Target, the Glu S.griseus protease inhibitor from Momordica charantia: SQCQGKRSWPQLVGSTGAAAKAVIERENPRVRAVIVRVGSPVTADFRCDRVRVWVTERGIVARPPAIG

Starting antibody Fv: VH: QVQLVQSGAEVKKPGASVKVSCKGSGYTSTIYVDHWVRQAPGQRLEWIGEIISPSGNTKYNQKFKGRVTLTVDISASTAYMELSSLRSEDTAVYYCARIIIRDGSGKPEDIWGQGTLVTVSS VL: DVVMTQSPLSLPVTPGEPASISCRSSQSLLDDQDINYLNWYLQKPGQSPQLLIYGASKRYSGVPDRFSGSGSGTDFTLKISRVEAEDVGVYYCMQEMYIPYTFGQGTKVEIK

Modelled complex:
Amino acid sequence: SQCQGKRSWPQLVGSTGAAAKAVIERENPRVRAVIVRVGSPVTADFRCDRVRVWVTERGIVARPPAIG
Amino acid sequence: QVQLVQSGAEVKKPGASVKVSCKGSGYTSTIYVDHWVRQAPGQRLEWIGEIISPSGNTKYNQKFKGRVTLTVDISASTAYMELSSLRSEDTAVYYCARIIIRDGSGKPEDIWGQGTLVTVSS
Amino acid sequence: DVVMTQSPLSLPVTPGEPASISCRSSQSLLDDQDINYLNWYLQKPGQSPQLLIYGASKRYSGVPDRFSGSGSGTDFTLKISRVEAEDVGVYYCMQEMYIPYTFGQGTKVEIK
């Protein structure tokens, strides 16, 4: 696809959501990181300007963040 | 209950290195984060860094840049912290703290080792 | 580095009475999803720290309900509704939003 810039951040698993958001948005200024708690319902669409950051109840990143 | 067991107390001279181990038991996990924290006498707790298993990815407190190396032996559920170029101000109790990230689980587990006293004396 | 400031630093209490500890952060710990990256730990005499509260207000598994956390952003409070003898020790707040993660000075709670 046509998404530009860095697309995934698997090394952020285990970081806090806040730390991950800061890294993601610095490394690709075209995206917004959206913190989402594991188990939350989300839309099934795809967006080049969004990175969902899935976190535990404590705010710890549980899945590799990626554009989508 | 999962228990972290740290290696025993160490007495070192300035300029030496120390390597502290932190072994989990009674639990299997695919993803966990080991934090290393120290407490010098009369001072607050100080975060040293973290390492993620199984990836081996690390983050360090810049204060310790170049002197600390964190590693893991995944098959032994053991994390290691090596601190080099020791100084007297490195005298502290060193703790590991493990956050277990369970696949499909809603709640993380936060488990601390018993602490390892490292004394640096001339 | 984010500075965490606790008050009071020493807190003598009578058993059965409430206790309250304040923690102030030099930067907001609240993200745009309403998560506060603030933890409370207890270090009992001769022991390693143990987690009491995460996310400013959520009790960790096994922590008695006499412990409660509140606050958001920069101002946080830990309350013990009725202090018991086993609650003595040093209480620390800790932020985990900005690397390096940092702790408060500690509040020593002791029975008078």
């Amino acid at each position: 696809s046509q998404c530009q810039g860095k697309r995934s951040w698997p090394q952020l698993v285990g970081s806090t959501g806040a730390a991950a958001k800061a890294v993601i948005e610095r490394e690709n200024p075209r995206v917004r990181a959206v913190i989402v708690r594991v188990g939350s319902p989300v839309t099934a669409d795809f967006r080049c300007d969004r990175v969902r950051v899935w976190v535990t109840e404590r705010g710890i990143v549980a899945r590799p963040p990626a554009i989508g | 209950q999962v228990q972290l067991v740290q290696s025993g107390a160490e007495v070192k001279k300035p300029g030496a290195s120390v390597k502290v181990s932190c072994k989990g038991s009674g639990y299997t996990s695919t993803i966990y984060v080991d934090h290393w924290v120290r407490q010098a006498p009369g001072q607050r707790l100080e975060w040293i860094g973290e390492i993620i298993s199984p990836s081996g990815n690390t983050k360090y407190n810049q204060k310790f840049k170049g002197r600390v190396t964190l590693t893991v032996d995944i098959s032994a559920s053991t994390a290691y912290m090596e601190l080099s170029s020791l100084r007297s101000e490195d005298t502290a109790v060193y703790y590991c703290a493990r956050i277990i990230i369970r696949d499909g689980s809603g709640k993380p587990e936060d488990i601390w080792g018993q602490g390892t006293l490292v004394t640096v004396s001339s | 580095d984010v500075v965490m400031t606790q008050s009071p630093l020493s807190l003598p209490v009578t058993p059965g009475e409430p206790a309250s500890i304040s923690c102030r952060s030099s930067q907001s710990l609240l993200d745009d999803q309403d998560i506060n990256y603030l933890n409370w730990y207890l270090q009992k005499p001769g022991q390693s720290p143990q987690l009491l509260i995460y996310g400013a207000s959520k009790r960790y598994s096994g922590v008695p309900d006499r412990f409660s956390g509140s606050g958001s952003g920069t101002d946080f409070t830990l309350k013990i509704s009725r202090v018991e003898a086993e609650d003595v020790g040093v209480y620390y707040c800790m932020q985990e939003m900005y690397i390096p993660y940092t702790f408060g000075q500690g509040t020593k709670v002791e029975i008078k």

Binder residues are marked HC (heavy chain) or LC (light chain), and unmarked residues belong to the target. Numbering is sequential along each chain. All structures and binding changes were computed rather than measured.

The site centred on the target loop carrying E57 and R58. R58 formed salt bridges with HC D110 and LC E96, while E57 paired with HC K107 and hydrogen-bonded to LC Y54. LC Y37 lay against T16, A18 and G59 and bonded to the A18 backbone. The heavy chain also covered Q11, G14, I60 and A62. Each mutant was built on, and compared with, the best design so far, called the template.

With HC K107H and LC D34M, the binder was predicted to grip the target about as well as before. The shorter, mostly neutral histidine gave up the salt bridge to E57, and the methionine only grazed R37, as the aspartate had. That bridge therefore seemed dispensable. The starting design remained the template.

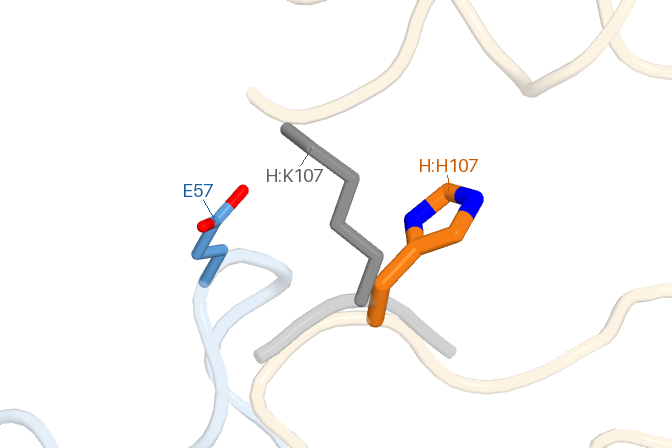
HC K107H beside E57, with the old side chain gray, the new one orange and the target blue. The close-ups each come from a single predicted structure, whose polar contacts are dashed; only those that persist from model to model count as bonds in the text.

Together, HC I101Y, LC I35Y, LC Y37S and LC E96D decreased predicted affinity and were dropped. The mutant could not be placed reliably on the target, so its contacts were unknown. Removing the ring over A18 and shortening an acidic partner of R58 were both plausible causes.

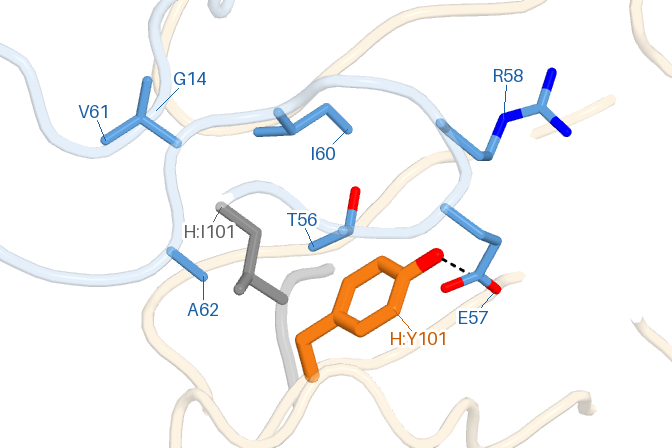
HC I101Y among G14, T56, I60 and A62.

Under HC I99E, HC G106N, LC D32M and LC Y37A, modelled binding was worse, and the template stood. Again no dependable binding geometry emerged. The edits removed the acid that had paired with K21 and, as in the previous mutant, the LC Y37 ring, which cast suspicion on that shared loss without isolating it.

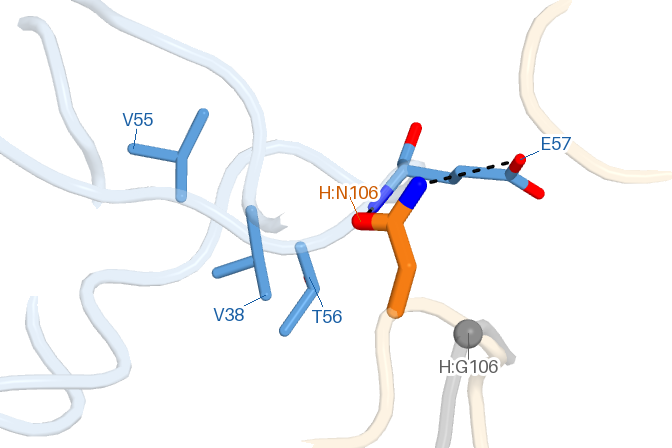
HC G106N near V38, V55, T56 and E57.

HC N57I with LC Y54W made little difference to predicted binding, and neither was kept. Isoleucine took over the contact with Q11. Tryptophan still covered E57 and R58 but lacked the tyrosine's hydrogen bond to E57, suggesting that this bond was not essential.

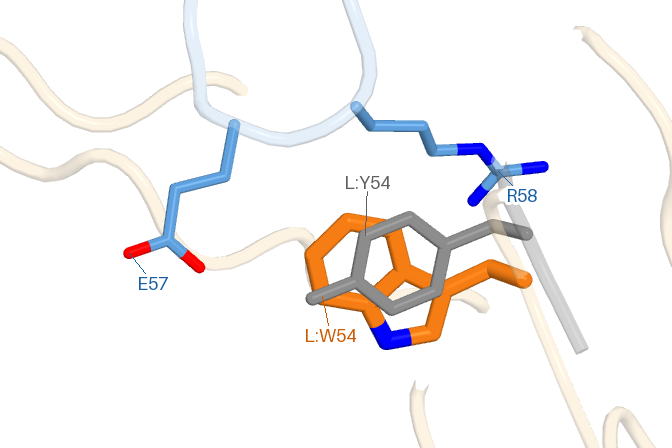
LC Y54W beside E57 and R58.

The pair HC I101L and HC P108E strengthened the computed interaction and gave a new template. Leucine held I60 but let go of A62. Where proline had simply rested on R58, glutamate also reached T56 and hydrogen-bonded to it. An acceptor near both a hydroxyl and an arginine plausibly suited this spot, although the edits were not tested separately.

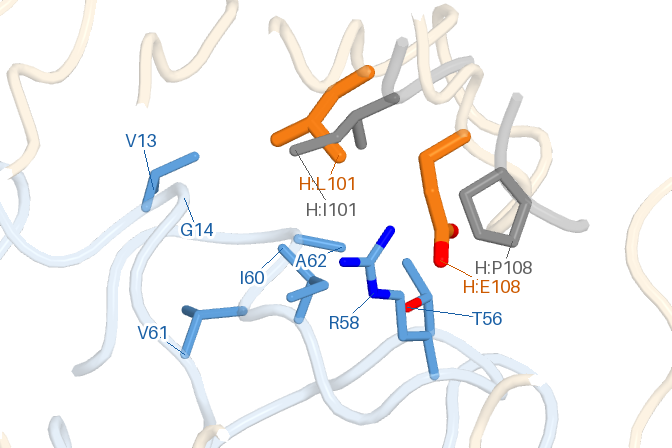
HC I101L and HC P108E with T56, R58, I60 and A62.

Relative to that template, HC N57S with LC M97W was expected to be detrimental and was discarded. Serine lost the asparagine's hold on Q11, and HC S55 came away from it too. Tryptophan met A18 as methionine had, but LC Y37 slipped off T16, perhaps because of the added bulk nearby.

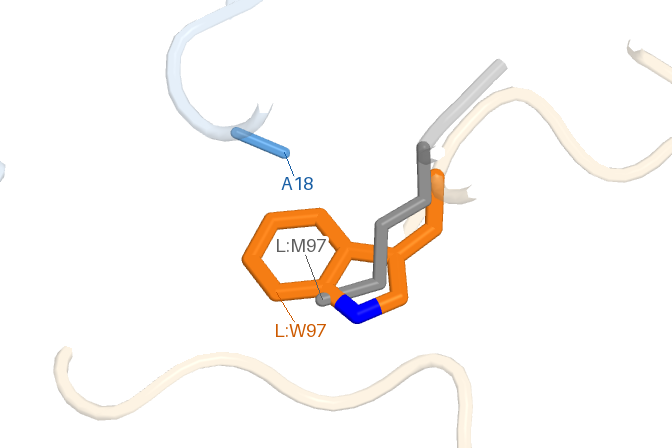
LC M97W next to A18.

With HC S29F, HC G104D, HC D110E and LC Q33A, the predicted grip was far better, and this mutant became the template. HC E110 kept the R58 salt bridge on a longer side chain. LC A33 still touched the target's I35, and its backbone and that of LC D34 now hydrogen-bonded to R37, possibly because a smaller residue let CDR-L1 settle closer. HC F29 made no lasting contact and HC D104 only brushed V38, while HC I31 gained V13. No single edit could be credited.

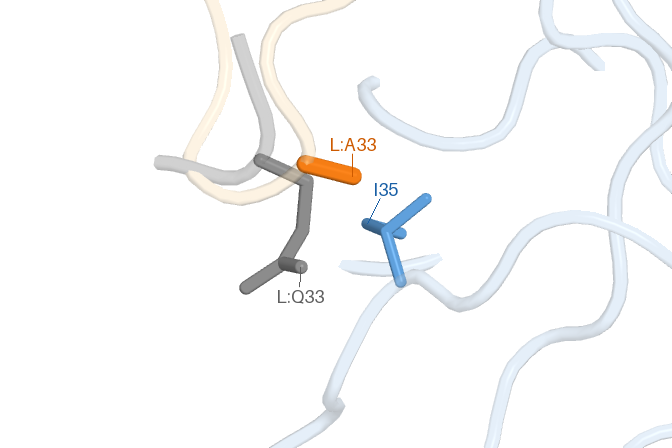
LC Q33A beside the target's I35.

Combining HC N57T, HC E108D, HC E110D and LC D34G lowered computed affinity, so the template stayed. HC D108 kept the bond to T56 but no longer lay against R58 and I60, while HC D110 still bridged to R58. The threonine scarcely reached Q11, and the CDR-L1 backbone bonds to R37 disappeared. Shorter acids seemed to preserve polar pairing while giving up some fit.

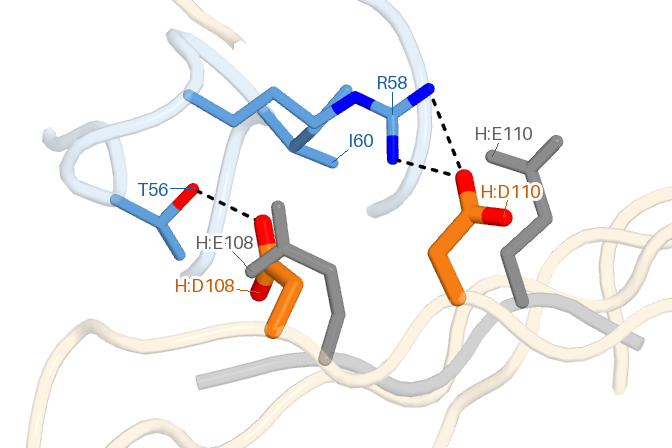
HC E108D and HC E110D with T56, R58 and I60.

Under the reversions HC L101I and HC E110D, predicted binding was worse, and neither was adopted. Isoleucine regained A62 and aspartate still paired with R58, but HC N57 left Q11 and HC E108 sat less snugly on T56. HC E110D had also featured in the previous mutant, hinting that glutamate's extra reach helped.

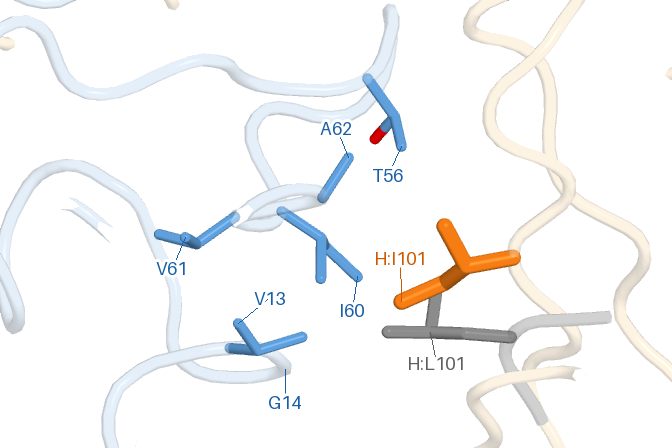
HC L101I near V13, I60 and A62.

LC Y37T with LC N39Y severely impaired modelled binding and was rejected. Threonine kept none of the tyrosine's contacts with T16, A18 and G59, including the bond to the A18 backbone. The new LC Y39 lay against R58 and bonded to its backbone, but a ring there apparently could not replace one at the start of the target's helix.

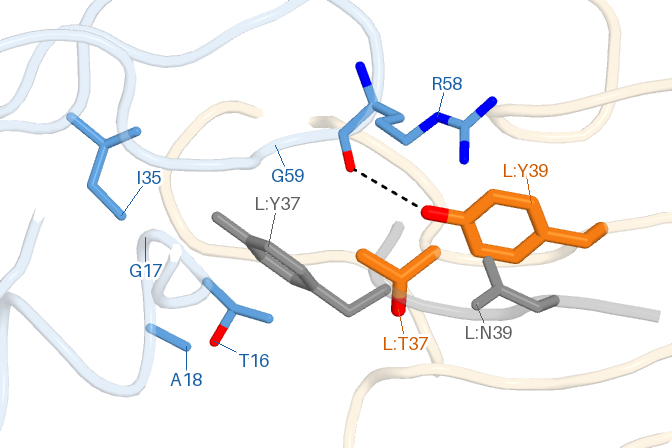
LC Y37T and LC N39Y with T16, A18, R58 and G59.

The effect of HC I31L with LC I35W was a much weaker predicted interaction, which left the template in place. Leucine preserved the V13 contact. Tryptophan kept R37 but exchanged G59 for E57 and R58, bonding to the R58 backbone. Meanwhile heavy-chain packing loosened at Q11, T56 and I60, as though the large ring had shifted the target in its seat.

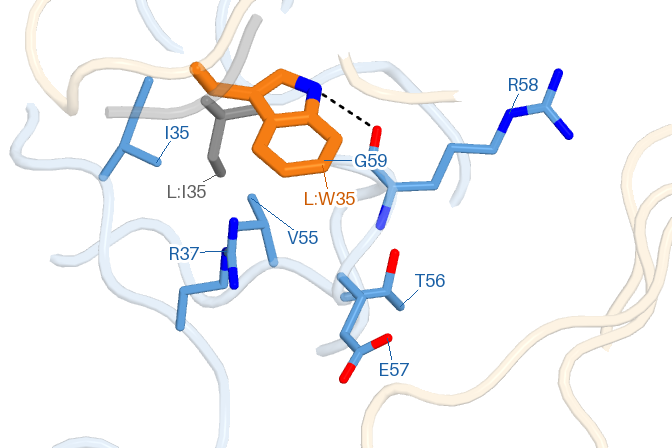
LC I35W among R37, E57, R58 and G59.

HC F29Y, HC I31R, HC G56R and HC E108D were together computed to be roughly neutral and were not carried forward. HC Y29 and HC R56 stayed clear of the target, and HC R31 traded V13 for a bond to the A62 backbone. HC D108 held T56 and R58 but lost I60. Gains and losses may have cancelled.

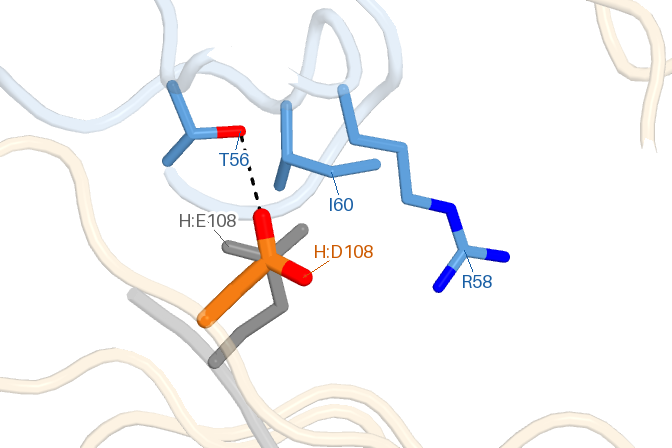
HC E108D beside T56, R58 and I60.

With HC G106T, HC E108D, HC E110L and LC I35Y, the modelled grip was worse, and the template was retained. Leucine removed a salt bridge to R58, although HC D108 formed another and HC T106 gained V38 and a backbone bond to E57. LC Y35 moved from G59 to R58, much as tryptophan had. Either the lost acid or the added ring could have outweighed the new contacts.

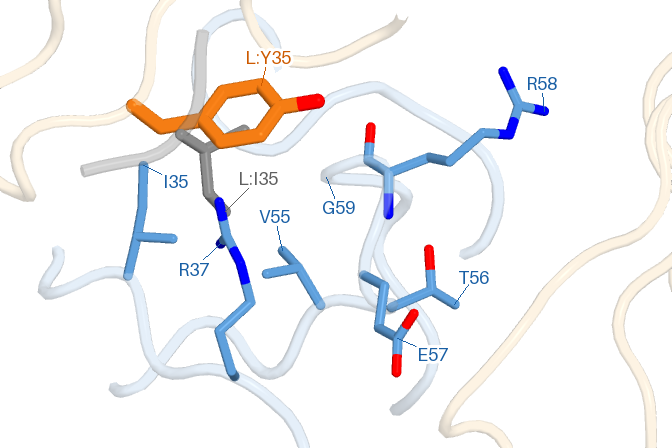
LC I35Y among R37, R58 and G59.

HC I52V with HC N57T reduced expected affinity and was set aside. Threonine still met Q11, but valine only skimmed V13 and G14, where isoleucine had fitted closely. HC V33 also lost G14, and the CDR-L1 backbone bonds to R37 went, so the cost may have been spread across both chains.

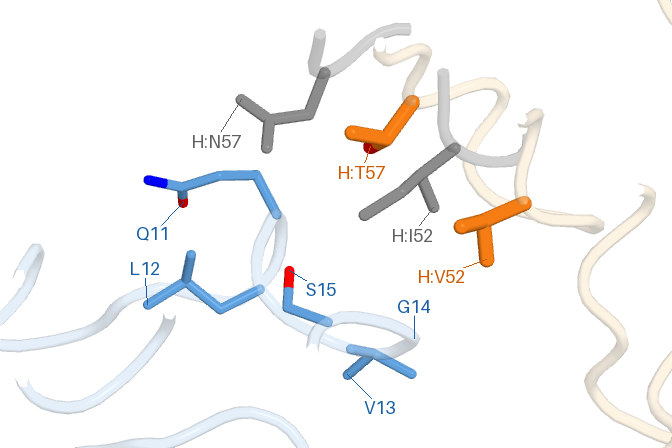
HC I52V and HC N57T along the target stretch from Q11 to S15.

Under HC I52S and LC Y54G, predicted binding was better, and both edits entered the template. Serine largely withdrew from V13 and G14, and glycine gave up the tyrosine's hold on E57 and most of its contact with R58. Elsewhere HC L101 gained V13 and LC Y37 gained G17. The extra room may have let the target reseat, but the contacts did not clearly explain the gain.

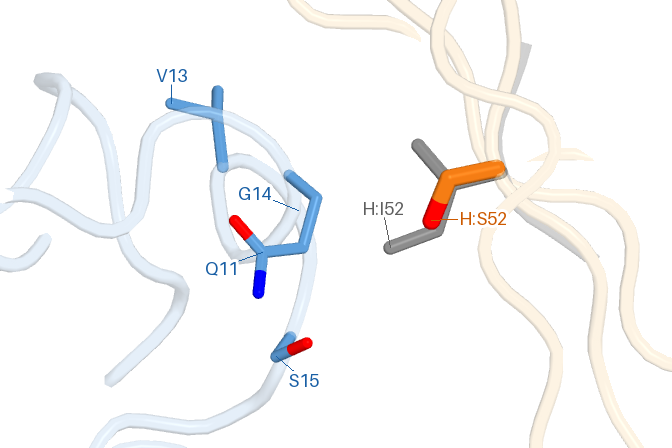
HC I52S near Q11, V13, G14 and S15.

HC D104W with LC A33E was predicted to impair binding and was not kept. Tryptophan spread over A62, R63 and P64, where aspartate had made little contact, and glutamate added V36, R37 and a bond to the R37 backbone. However, HC I31 lost V13, HC L101 lost I60 and HC E108 lost R58. New contacts at the rim apparently came at the expense of central ones.

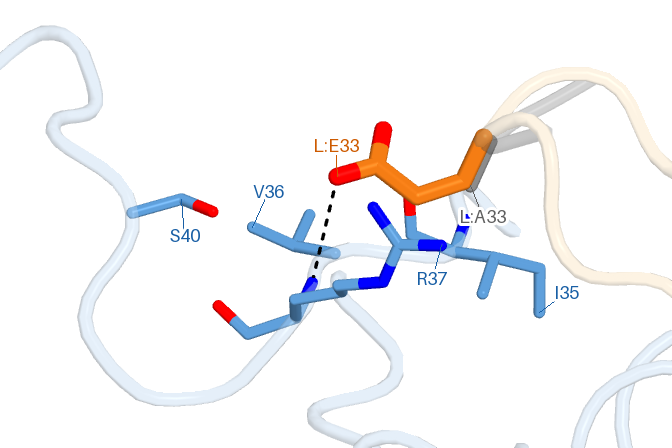
LC A33E beside the target's I35, V36, R37 and S40.

The best design carried HC S29F, HC I52S, HC I101L, HC G104D, HC P108E, HC D110E, LC Q33A and LC Y54G. It was predicted to bind far better than the start, with a confidently modelled interface.

Its sequence: VH: QVQLVQSGAEVKKPGASVKVSCKGSGYTFTIYVDHWVRQAPGQRLEWIGEISSPSGNTKYNQKFKGRVTLTVDISASTAYMELSSLRSEDTAVYYCARIILRDDSGKEEEIWGQGTLVTVSS VL: DVVMTQSPLSLPVTPGEPASISCRSSQSLLDDADINYLNWYLQKPGQSPQLLIGGASKRYSGVPDRFSGSGSGTDFTLKISRVEAEDVGVYYCMQEMYIPYTFGQGTKVEIK

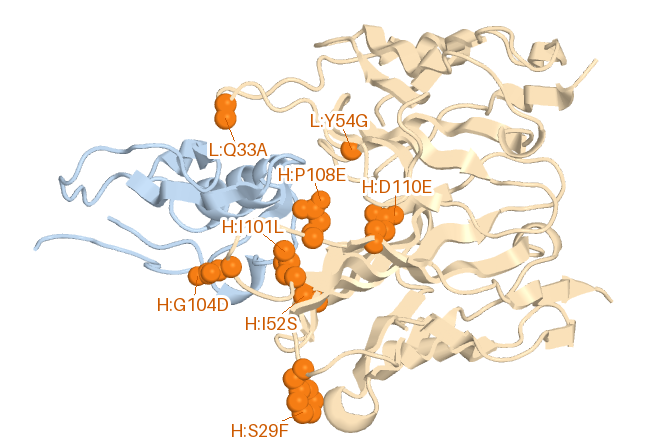
The final complex, with the target pale blue, the binder pale orange and side chains that differ from the start as orange spheres.

The predictions favored a binder that surrounded R58 with acids: HC E110 and LC E96 for salt bridges, and HC E108 lying alongside while bonding to T56. They also favored tyrosine at LC 37, covering T16 to A18 and G59; every mutant that replaced it fared worse, though always in company with other edits. Medium aliphatic side chains suited HC 31, HC 101 and LC 35, against V13, I60 and G59. The preferred designs kept HC N57 on Q11 and a small residue at LC 33, with the CDR-L1 backbone near R37.

The predictions argued against aromatics at LC 35, a nonpolar residue at HC 110 and tryptophan at LC 97 or HC 104, again on the evidence of combined edits. Large side chains at HC 52 and LC 54 could be given up together, and added bulk tended to score poorly when its new contacts displaced existing ones.